# Nanobody edits against a low molecular weight protein tyrosine phosphatase

The target is a low molecular weight protein tyrosine phosphatase family protein from Betaproteobacteria.

Target sequence: MPTDLINVLFICGKNRWRSQTAEQMFAGHPDIACASASLSHDVDVAVTGELLEWAELIFVMEPEHKDKLSDRFKDHLRGKRVVCLGILDHYKYMDPALVKLLRIKVPPHLPGGGQVY

Starting nanobody, numbered sequentially along the chain: QVQLQESGGGLVQPGGSLRLSCAASGSISRIIGMGWYRQTPGNQRELVATIGSKGTTNYADSLKGRFTISRENAENTVYLQMNSLKPEDTAIYYCKYQQIGSSNTLEVYWGQGTQVTVSS

Here is the predicted structure of the unmutated complex.
């Protein structure tokens, strides 16, 4: 019985604009629950151990975010899928160009091919 | 909305103990975790301890062995037992609650804070 959602966490480095855009775009997906966080401490939602333990699929935006996440939280990443989307910090929240990139790069990794709502 | 009610702070002598509690109420949904952070003037909030939805705990390295977090699942209440308190533990302690709301997105709530003062 597929009552379970896959827990998806989107992570940015310094702000939450890219990750929060992804969270909003995929919030309506029937098979996932999603959250967004930043590796910076100067944001409203920072990456924490409990978020990482909750997450099953983790998206980072840049390769250095993956390195930083691994350095700070290695024990929390055991058995987790971490995918780098390759999206640079050129976009503000809900920028149409960012939305287009996320629509291309995220769904291949989601169950059932993903759908933006 | 979720409301957080914190209690248990106060003044204590060095070496003493306090137990903080935080109860979440209102629109409770799928919990991610609860925890405690603390803040001194001029500094950012820092992690003290968290407990996840499956009971896994995390502690700041500097507090190892002195503080214990626990949760009463049926009451959505988290506790922080603080032993062997030191003056540097003086801070405002904030409860944090995280859940996935009805929109399947993250919701984060903070308590108003409770003062802990360790002084002779």
């Amino acid at each position: 019985m597929p009552t379970d959602l896959i827990n998806v966490l989107f992570i940015c480095g310094k702000n939450r604009w890219r990750s929060q855009t992804a969270e909003q775009m995929f919030a309506g997906h029937p098979d996932i629950a999603c959250a967004s966080a930043s590796l910076s401490h100067d944001v409203d939602v920072a990456v924490t151990g409990e978020l990482l333990e909750w997450a099953e699929l983790i998206f980072v935006m840049e390769p250095e975010h993956k390195d930083k996440l691994s350095d700070r939280f290695k024990d929390h990443l055991r058995g987790k899928r971490v995918v780098c989307l390759g999206i640079l910090d050129h976009y503000k929240y809900m920028d149409p160009a960012l939305v287009k990139l996320l629509r291309i790069k995220v769904p291949p990794h989601l169950p059932g091919g993903g759908q933006v709502y | 909305q979720v409301q957080l009610q914190e209690s248990g702070g106060g003044l204590v002598q060095p070496g003493g103990s306090l137990r903080l509690s935080c109860a979440a109420s209102g629109s409770i949904s799928r919990i991610i975790g609860m925890g405690w952070y603390r803040q001194t003037p001029g500094n950012q909030r820092e992690l003290v301890a968290t407990i996840g939805s499956k009971g896994t705990t995390n502690y700041a390295d500097s507090l190892k062995g002195r503080f214990t977090i626990s949760r009463e699942n049926a009451e959505n209440t988290v506790y922080l037992q603080m032993n062997s308190l030191k003056p540097e533990d003086t801070a405002i302690y904030y409860c944090k609650y995280q859940q996935i709301g009805s929109s399947n997105t993250l919701e984060v709530y903070w308590g108003q804070g409770t003062q802990v003062t360790v002084s002779s």

Every structure and every effect on binding described here comes from a model's prediction of the interface, not from measurement.

## Around the target's Trp54, Glu50 and Ala27

Q: What does phenylalanine in place of the nanobody's Ile32, in CDR1, do?

A: Predicted binding is much weaker. Ile32 nestles against the target's helical residues Glu50, Leu51 and Trp54, whereas the variant cannot be placed reliably. The ring may be too bulky here.

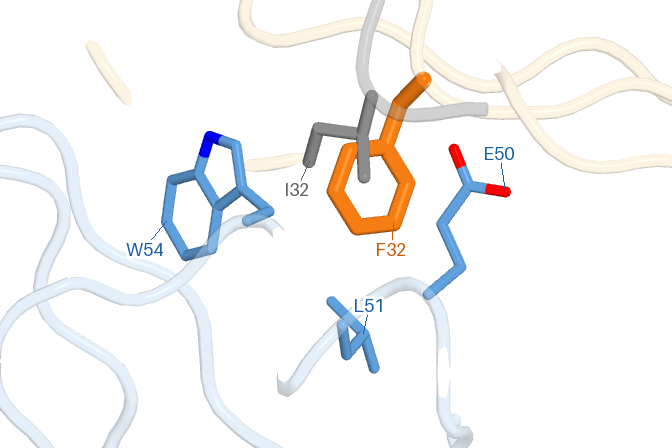
Phenylalanine replacing Ile32 near the target's Glu50, Leu51 and Trp54, with the old side chain gray, the new one orange and target residues blue. These views use one predicted model apiece and draw its polar contacts as dashes; the discussion ignores those that don't recur across predictions.

Q: How does tyrosine in place of Ile100, in CDR3, fare?

A: Computed binding goes down sharply. Ile100 lies against the target's Ala33 and Trp54, and with tyrosine the docking becomes uncertain. This greasy spot probably suits a compact hydrocarbon better than a long ring with a hydroxyl.

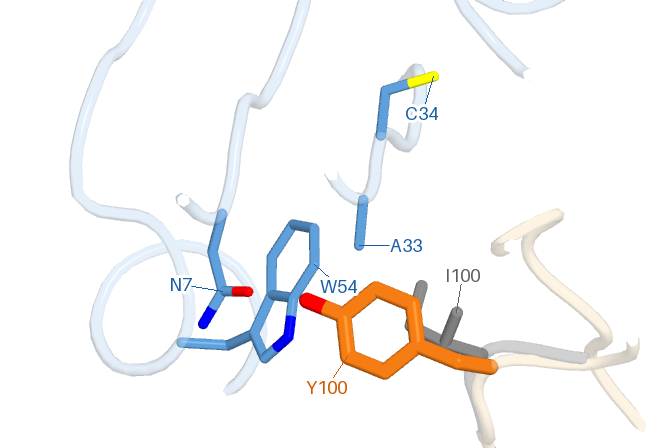
Tyrosine replacing Ile100, overlaid on the earlier pose, near the target's Ala33 and Trp54.

Q: And tyrosine in place of Thr105, further along CDR3?

A: The edit is predicted to be deleterious. Thr105 rests on the target's helix at Glu23 and Ala27, perhaps too closely to admit a ring. No dependable binding arrangement emerges.

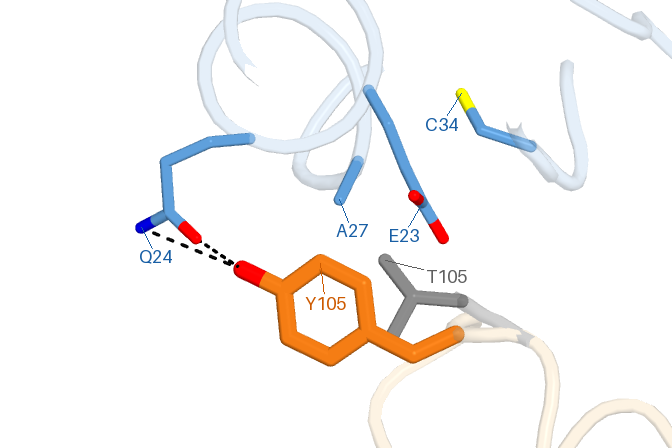
Tyrosine replacing Thr105 near the target's Glu23 and Ala27.

Q: What about asparagine in place of Thr50, in CDR2?

A: Predicted affinity falls. Thr50 both leans on the target's Glu50 and hydrogen-bonds to it. Asparagine can also donate hydrogen bonds, but its different reach may spoil that fit, and the modelled complex is unreliable.

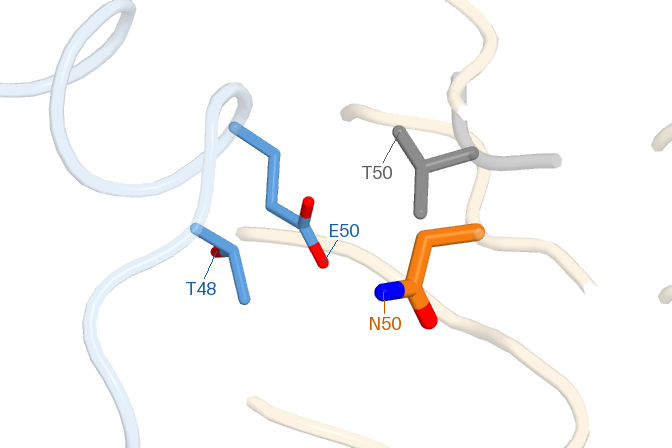
Asparagine replacing Thr50 near the target's Thr48 and Glu50.

Q: What happens with leucine in place of the nanobody's Ile32?

A: This candidate underperforms badly in silico and has no trustworthy placement. Leucine matches isoleucine in size but branches one carbon further out, so the target's Glu50, Leu51 and Trp54 seem to select for shape too.

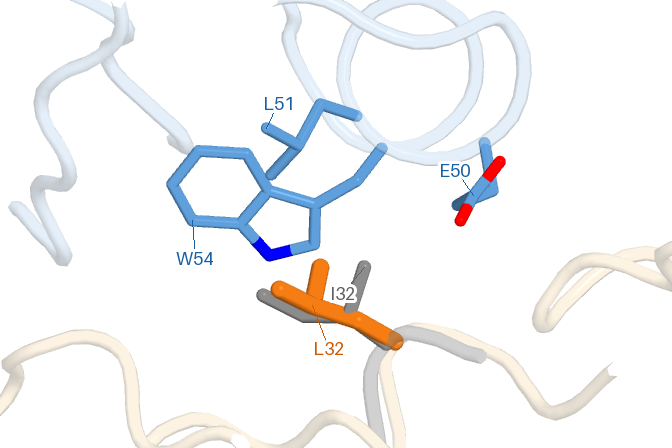
Leucine replacing Ile32 near the target's Glu50, Leu51 and Trp54.

## CDR3 and the target's Cys34 strand

Q: How do threonine in place of Asn104, valine in place of Thr105 and serine in place of Val108 fare together?

A: Predicted binding is far weaker, and the docking is uncertain. In the working design, Asn104 touches the target's Ala33 and pairs backbones with Cys34, Thr105 meets the neighbouring helix, and Val108 grazes Val45. The edits may unsettle that pairing, though none can be singled out.

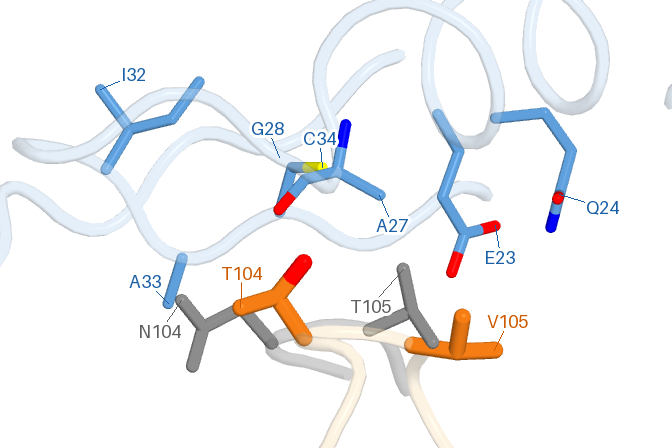
Threonine replacing Asn104 and valine replacing Thr105, overlaid on the earlier pose, near the target's Glu23, Ala27, Ala33 and Cys34.

Q: What about tyrosine in place of each of the nanobody's Arg30, Ile32 and Asn104?

A: Predicted affinity drops steeply, with no convincing complex. Arg30 only brushes the target's Leu5, but the other rings replace residues fitted against its Trp54 and Ala33. Crowding is plausible, particularly given the earlier results at position 32.

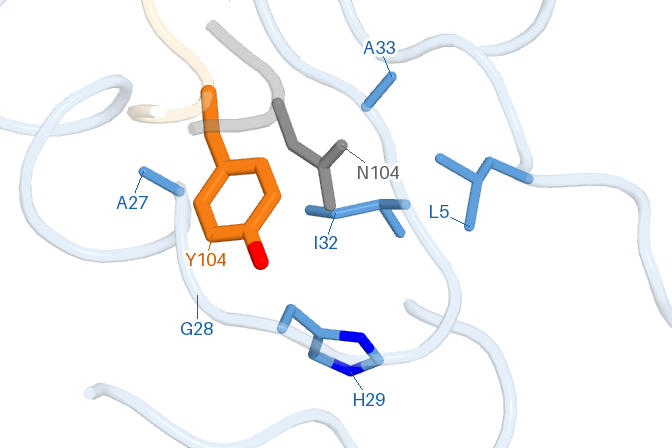
Tyrosine replacing Asn104, overlaid on the earlier pose, near the target's Ala27, Ile32 and Ala33.

Q: What comes of lysine in place of Ile100, threonine in place of Ser103 and methionine in place of Thr105?

A: The combination is predicted to be strongly deleterious and cannot be docked with confidence. Lysine brings charge to the hydrophobic contact with the target's Ala33 and Trp54, while the other edits add bulk near its Ala27. Any of them could contribute.

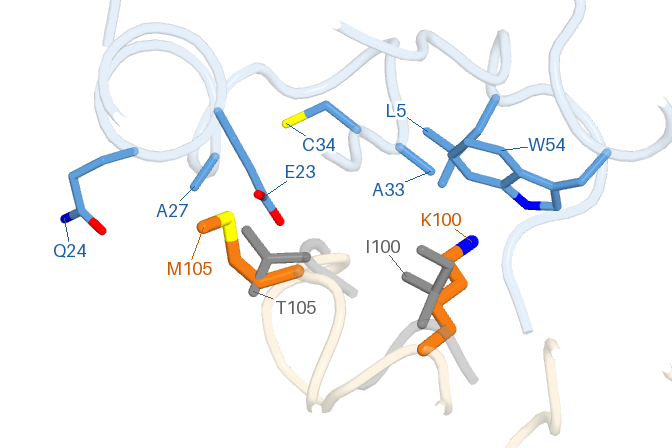
Lysine replacing Ile100 and methionine replacing Thr105 near the target's Glu23, Ala27, Ala33 and Trp54.

## The rim of the interface

Q: What does arginine in place of Thr56, in CDR2, do?

A: The edit is predicted to be neutral, so it is not kept. Threonine hardly reaches the target's Glu53. Arginine hydrogen-bonds to Glu53 through its own backbone, bonds to the backbone of Asp75, and lies along Asp75 and His76. The nanobody's Gln98 also gains a bond to the target's Glu50. These extra contacts bring no computed advantage, perhaps because ordering a flexible side chain has a cost.

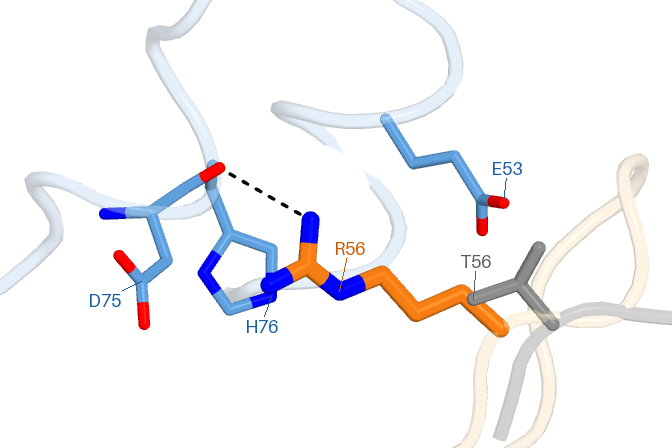
Arginine replacing Thr56 near the target's Glu53, Asp75 and His76.

Q: And arginine in place of Ser102, in CDR3?

A: Predicted binding is stronger, and Arg102 joins the working design. Neither residue keeps a steady contact with the target, so the contacts do not explain the gain.

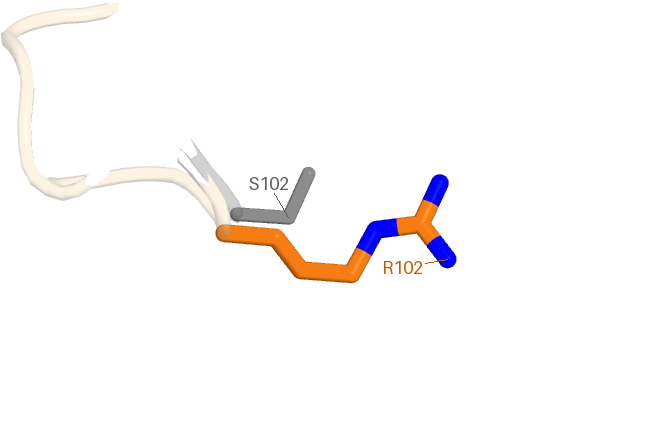
Arginine replacing Ser102, with no target residue close enough to draw.

## The target's Glu50 helix and the Val45 loop

Q: How do valine in place of the nanobody's Ile32, aspartate in place of Ser103 and alanine in place of Val108 fare?

A: Computed binding goes down a long way. Val32 still meets the target's Trp54 but loses Glu50 and Leu51. Asp103 skims Ala27 as serine does, and Ala108 no longer reaches Val45. The nanobody's Leu106 also loses its Val45 contact and its backbone bond to Glu23. The shorter side chains probably loosen the fit, though their shares are unknown.

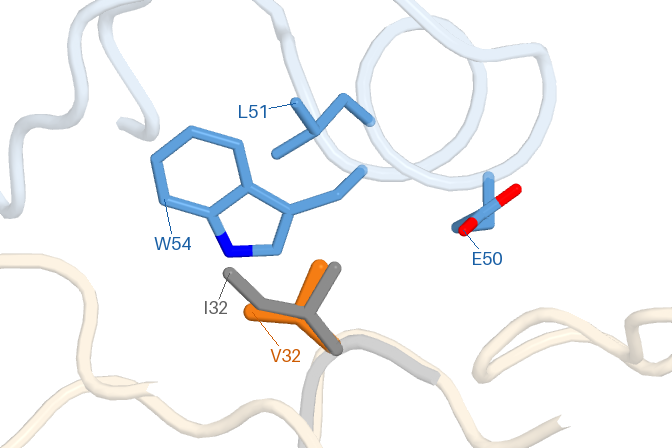
Valine replacing Ile32 near the target's Glu50, Leu51 and Trp54.

Q: What happens with leucine in place of Gln98, in CDR3?

A: Predicted affinity falls. Glutamine lightly touches the target's Thr48, Glu50 and Leu51, while leucine settles against Leu51, and the nanobody's Arg30 gains a hydrogen bond to the target's Asn7. These contacts look favorable and leave the decline unexplained.

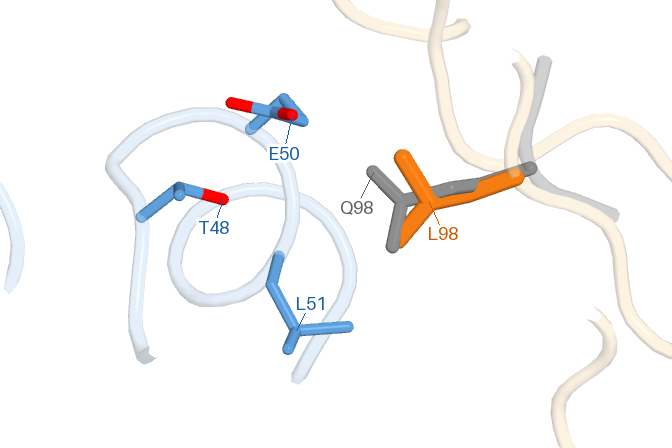
Leucine replacing Gln98 near the target's Thr48, Glu50 and Leu51.

Q: What about phenylalanine in place of both the nanobody's Ile32 and Gln98, with tyrosine in place of Thr56?

A: The candidate underperforms by a wide margin in silico, without a reliable placement. Tyrosine replaces a threonine that now hydrogen-bonds to the target's Glu53, and both phenylalanines may crowd its Glu50 and Leu51. Phe32 alone already causes a large predicted loss, so this says little about the other edits.

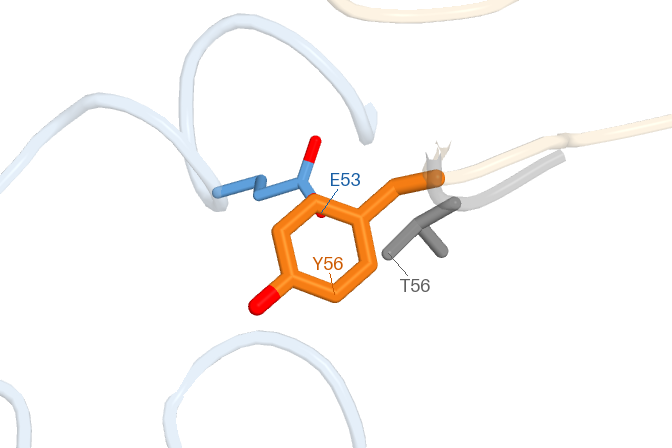
Tyrosine replacing Thr56, overlaid on the earlier pose, near the target's Glu53.

Q: How do tyrosine in place of Ser29, glutamate in place of Asn58 and leucine in place of Gln98 fare?

A: Computed binding goes up, and all three enter the working design. Position 29, in CDR1, stays clear of the target. In CDR2, Asn58's hydrogen bond to the target's His76 gives way to one between Glu58 and the backbone of Gly49, despite the like charge of Glu50 nearby. Leu98 presses against Glu50 and Leu51, and the nanobody's Lys96 gains a salt bridge to Glu50, possibly offsetting the repulsion. Since Leu98 alone lowers predicted affinity, the gain appears to need one or both companions.

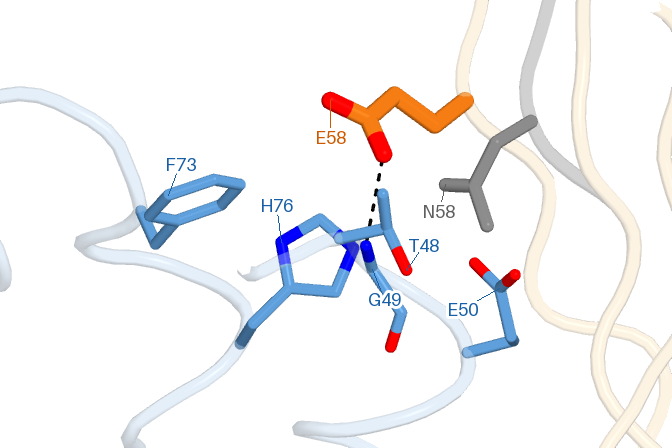
Glutamate replacing Asn58 near the target's Gly49, Glu50 and His76.

## The target's Ala35 and Glu53

Q: What comes of asparagine in place of Arg30, aspartate in place of Thr56 and isoleucine in place of Leu106?

A: Predicted binding is much weaker, and the complex becomes uncertain. Arg30 only skirts the target's Leu5 and Asn7, but Thr56 hydrogen-bonds to Glu53, which aspartate would probably repel. Leu106 pairs backbones with the target's Cys34 and contacts Ala35, Val45 and Leu51, a fit that isoleucine may disturb. These effects cannot be separated.

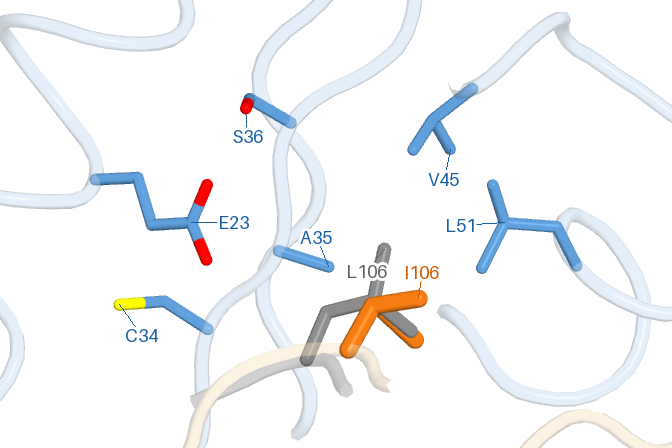
Isoleucine replacing Leu106 near the target's Cys34, Ala35, Val45 and Leu51.

Q: And methionine in place of Leu106?

A: Predicted affinity holds level, and leucine stays. Methionine keeps the target's Cys34, Ala35 and Val45, loses Leu51 and adds a backbone bond to Glu23, while the nanobody's Asn104 slips off Ala33. A flexible hydrophobic chain seems acceptable here.

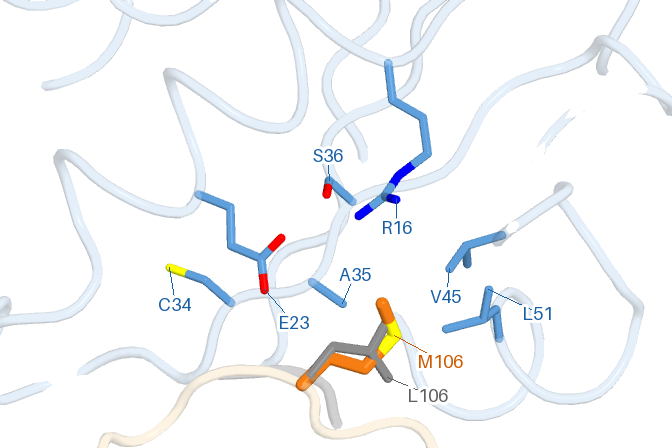
Methionine replacing Leu106 near the target's Glu23, Cys34, Ala35 and Val45.

Q: What does serine in place of Gly52, in CDR2, do?

A: The edit is predicted to be beneficial and is carried forward. Glycine scarcely meets the target's Glu50 and Glu53, whereas serine rests against the first and hydrogen-bonds to the second. The nanobody's Glu58 gains a bond to the target's His76, while Thr50 loses its bond to Glu50, and Ser53 and Lys54 lose their backbone bonds to Glu53. A small hydroxyl beside these carboxylates seems worth the trade.

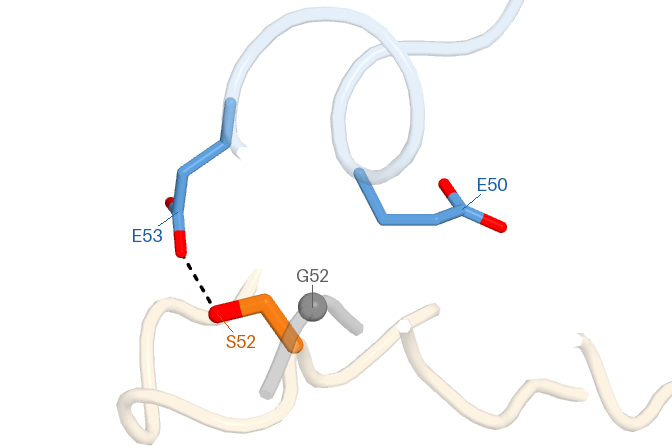
Serine replacing Gly52 near the target's Glu50 and Glu53.

## CDR1 and CDR3

Q: What happens with leucine in place of Ile31, in CDR1?

A: Computed binding is about the same, and isoleucine remains. Neither side chain holds a contact with the target, which may be why this swap matters so much less than at position 32.

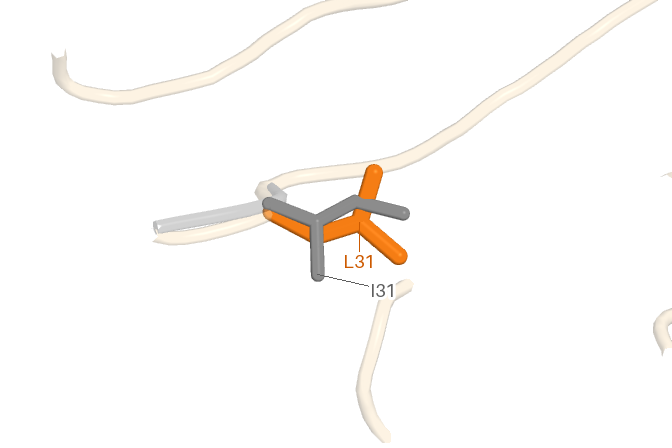
Leucine replacing Ile31, with no target residue close enough to draw.

Q: How do arginine in place of Tyr29, glycine in place of Ser103 and isoleucine in place of Leu106 fare?

A: Predicted affinity falls sharply. Position 29 remains out of contact, and position 103 still grazes the target's Ala27. Ile106 keeps Cys34 and Ala35 and reaches Leu51, but lacks the backbone bond to Glu23 that leucine now makes. Isoleucine's branching or glycine's flexibility could unsettle CDR3, though neither is tested alone.

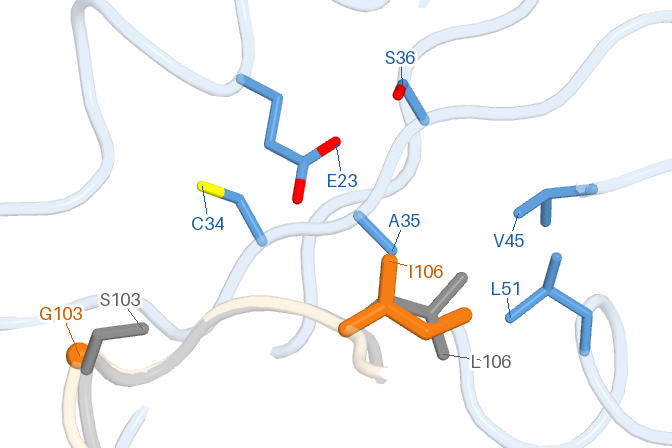
Isoleucine replacing Leu106 and glycine replacing Ser103, with the target's Glu23, Cys34, Ala35 and Leu51.

## What this target wants

The best design overall carries Tyr29, Ser52, Glu58, Leu98 and Arg102. Its predicted binding is far stronger than the starting nanobody's, and its interface is modelled with confidence.

Final sequence: QVQLQESGGGLVQPGGSLRLSCAASGSIYRIIGMGWYRQTPGNQRELVATISSKGTTEYADSLKGRFTISRENAENTVYLQMNSLKPEDTAIYYCKYLQIGRSNTLEVYWGQGTQVTVSS

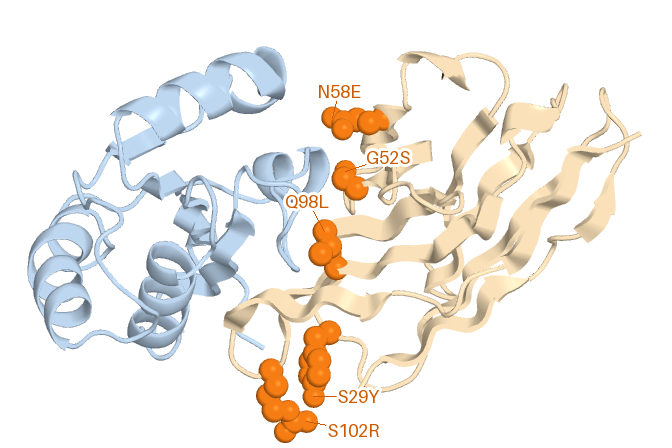
The final complex, with the target pale blue, the nanobody pale orange and the changed side chains as orange spheres.

The predictions favor keeping the hydrophobic centre intact: the nanobody's Ile32 against the target's Glu50, Leu51 and Trp54, and Ile100 against Ala33 and Trp54. They also favor preserving CDR3's backbone pairing with the target's Cys34, with Asn104, a compact Thr105, and leucine or methionine at 106.

Facing the target's Glu50 and Glu53, the modelled preference is for small hydroxyl side chains at nanobody positions 50, 52 and 56, although 56 also tolerates arginine. Glu58 and Leu98 are favored only as a set with Tyr29, and Arg102 helps in silico without a steady contact.

The predictions argue against aromatic rings at 32, 100 and 105, even a change of branching at 32, and asparagine at 50. Isoleucine at 106 and an acid at 56 are also suspect, though both appear only alongside other edits.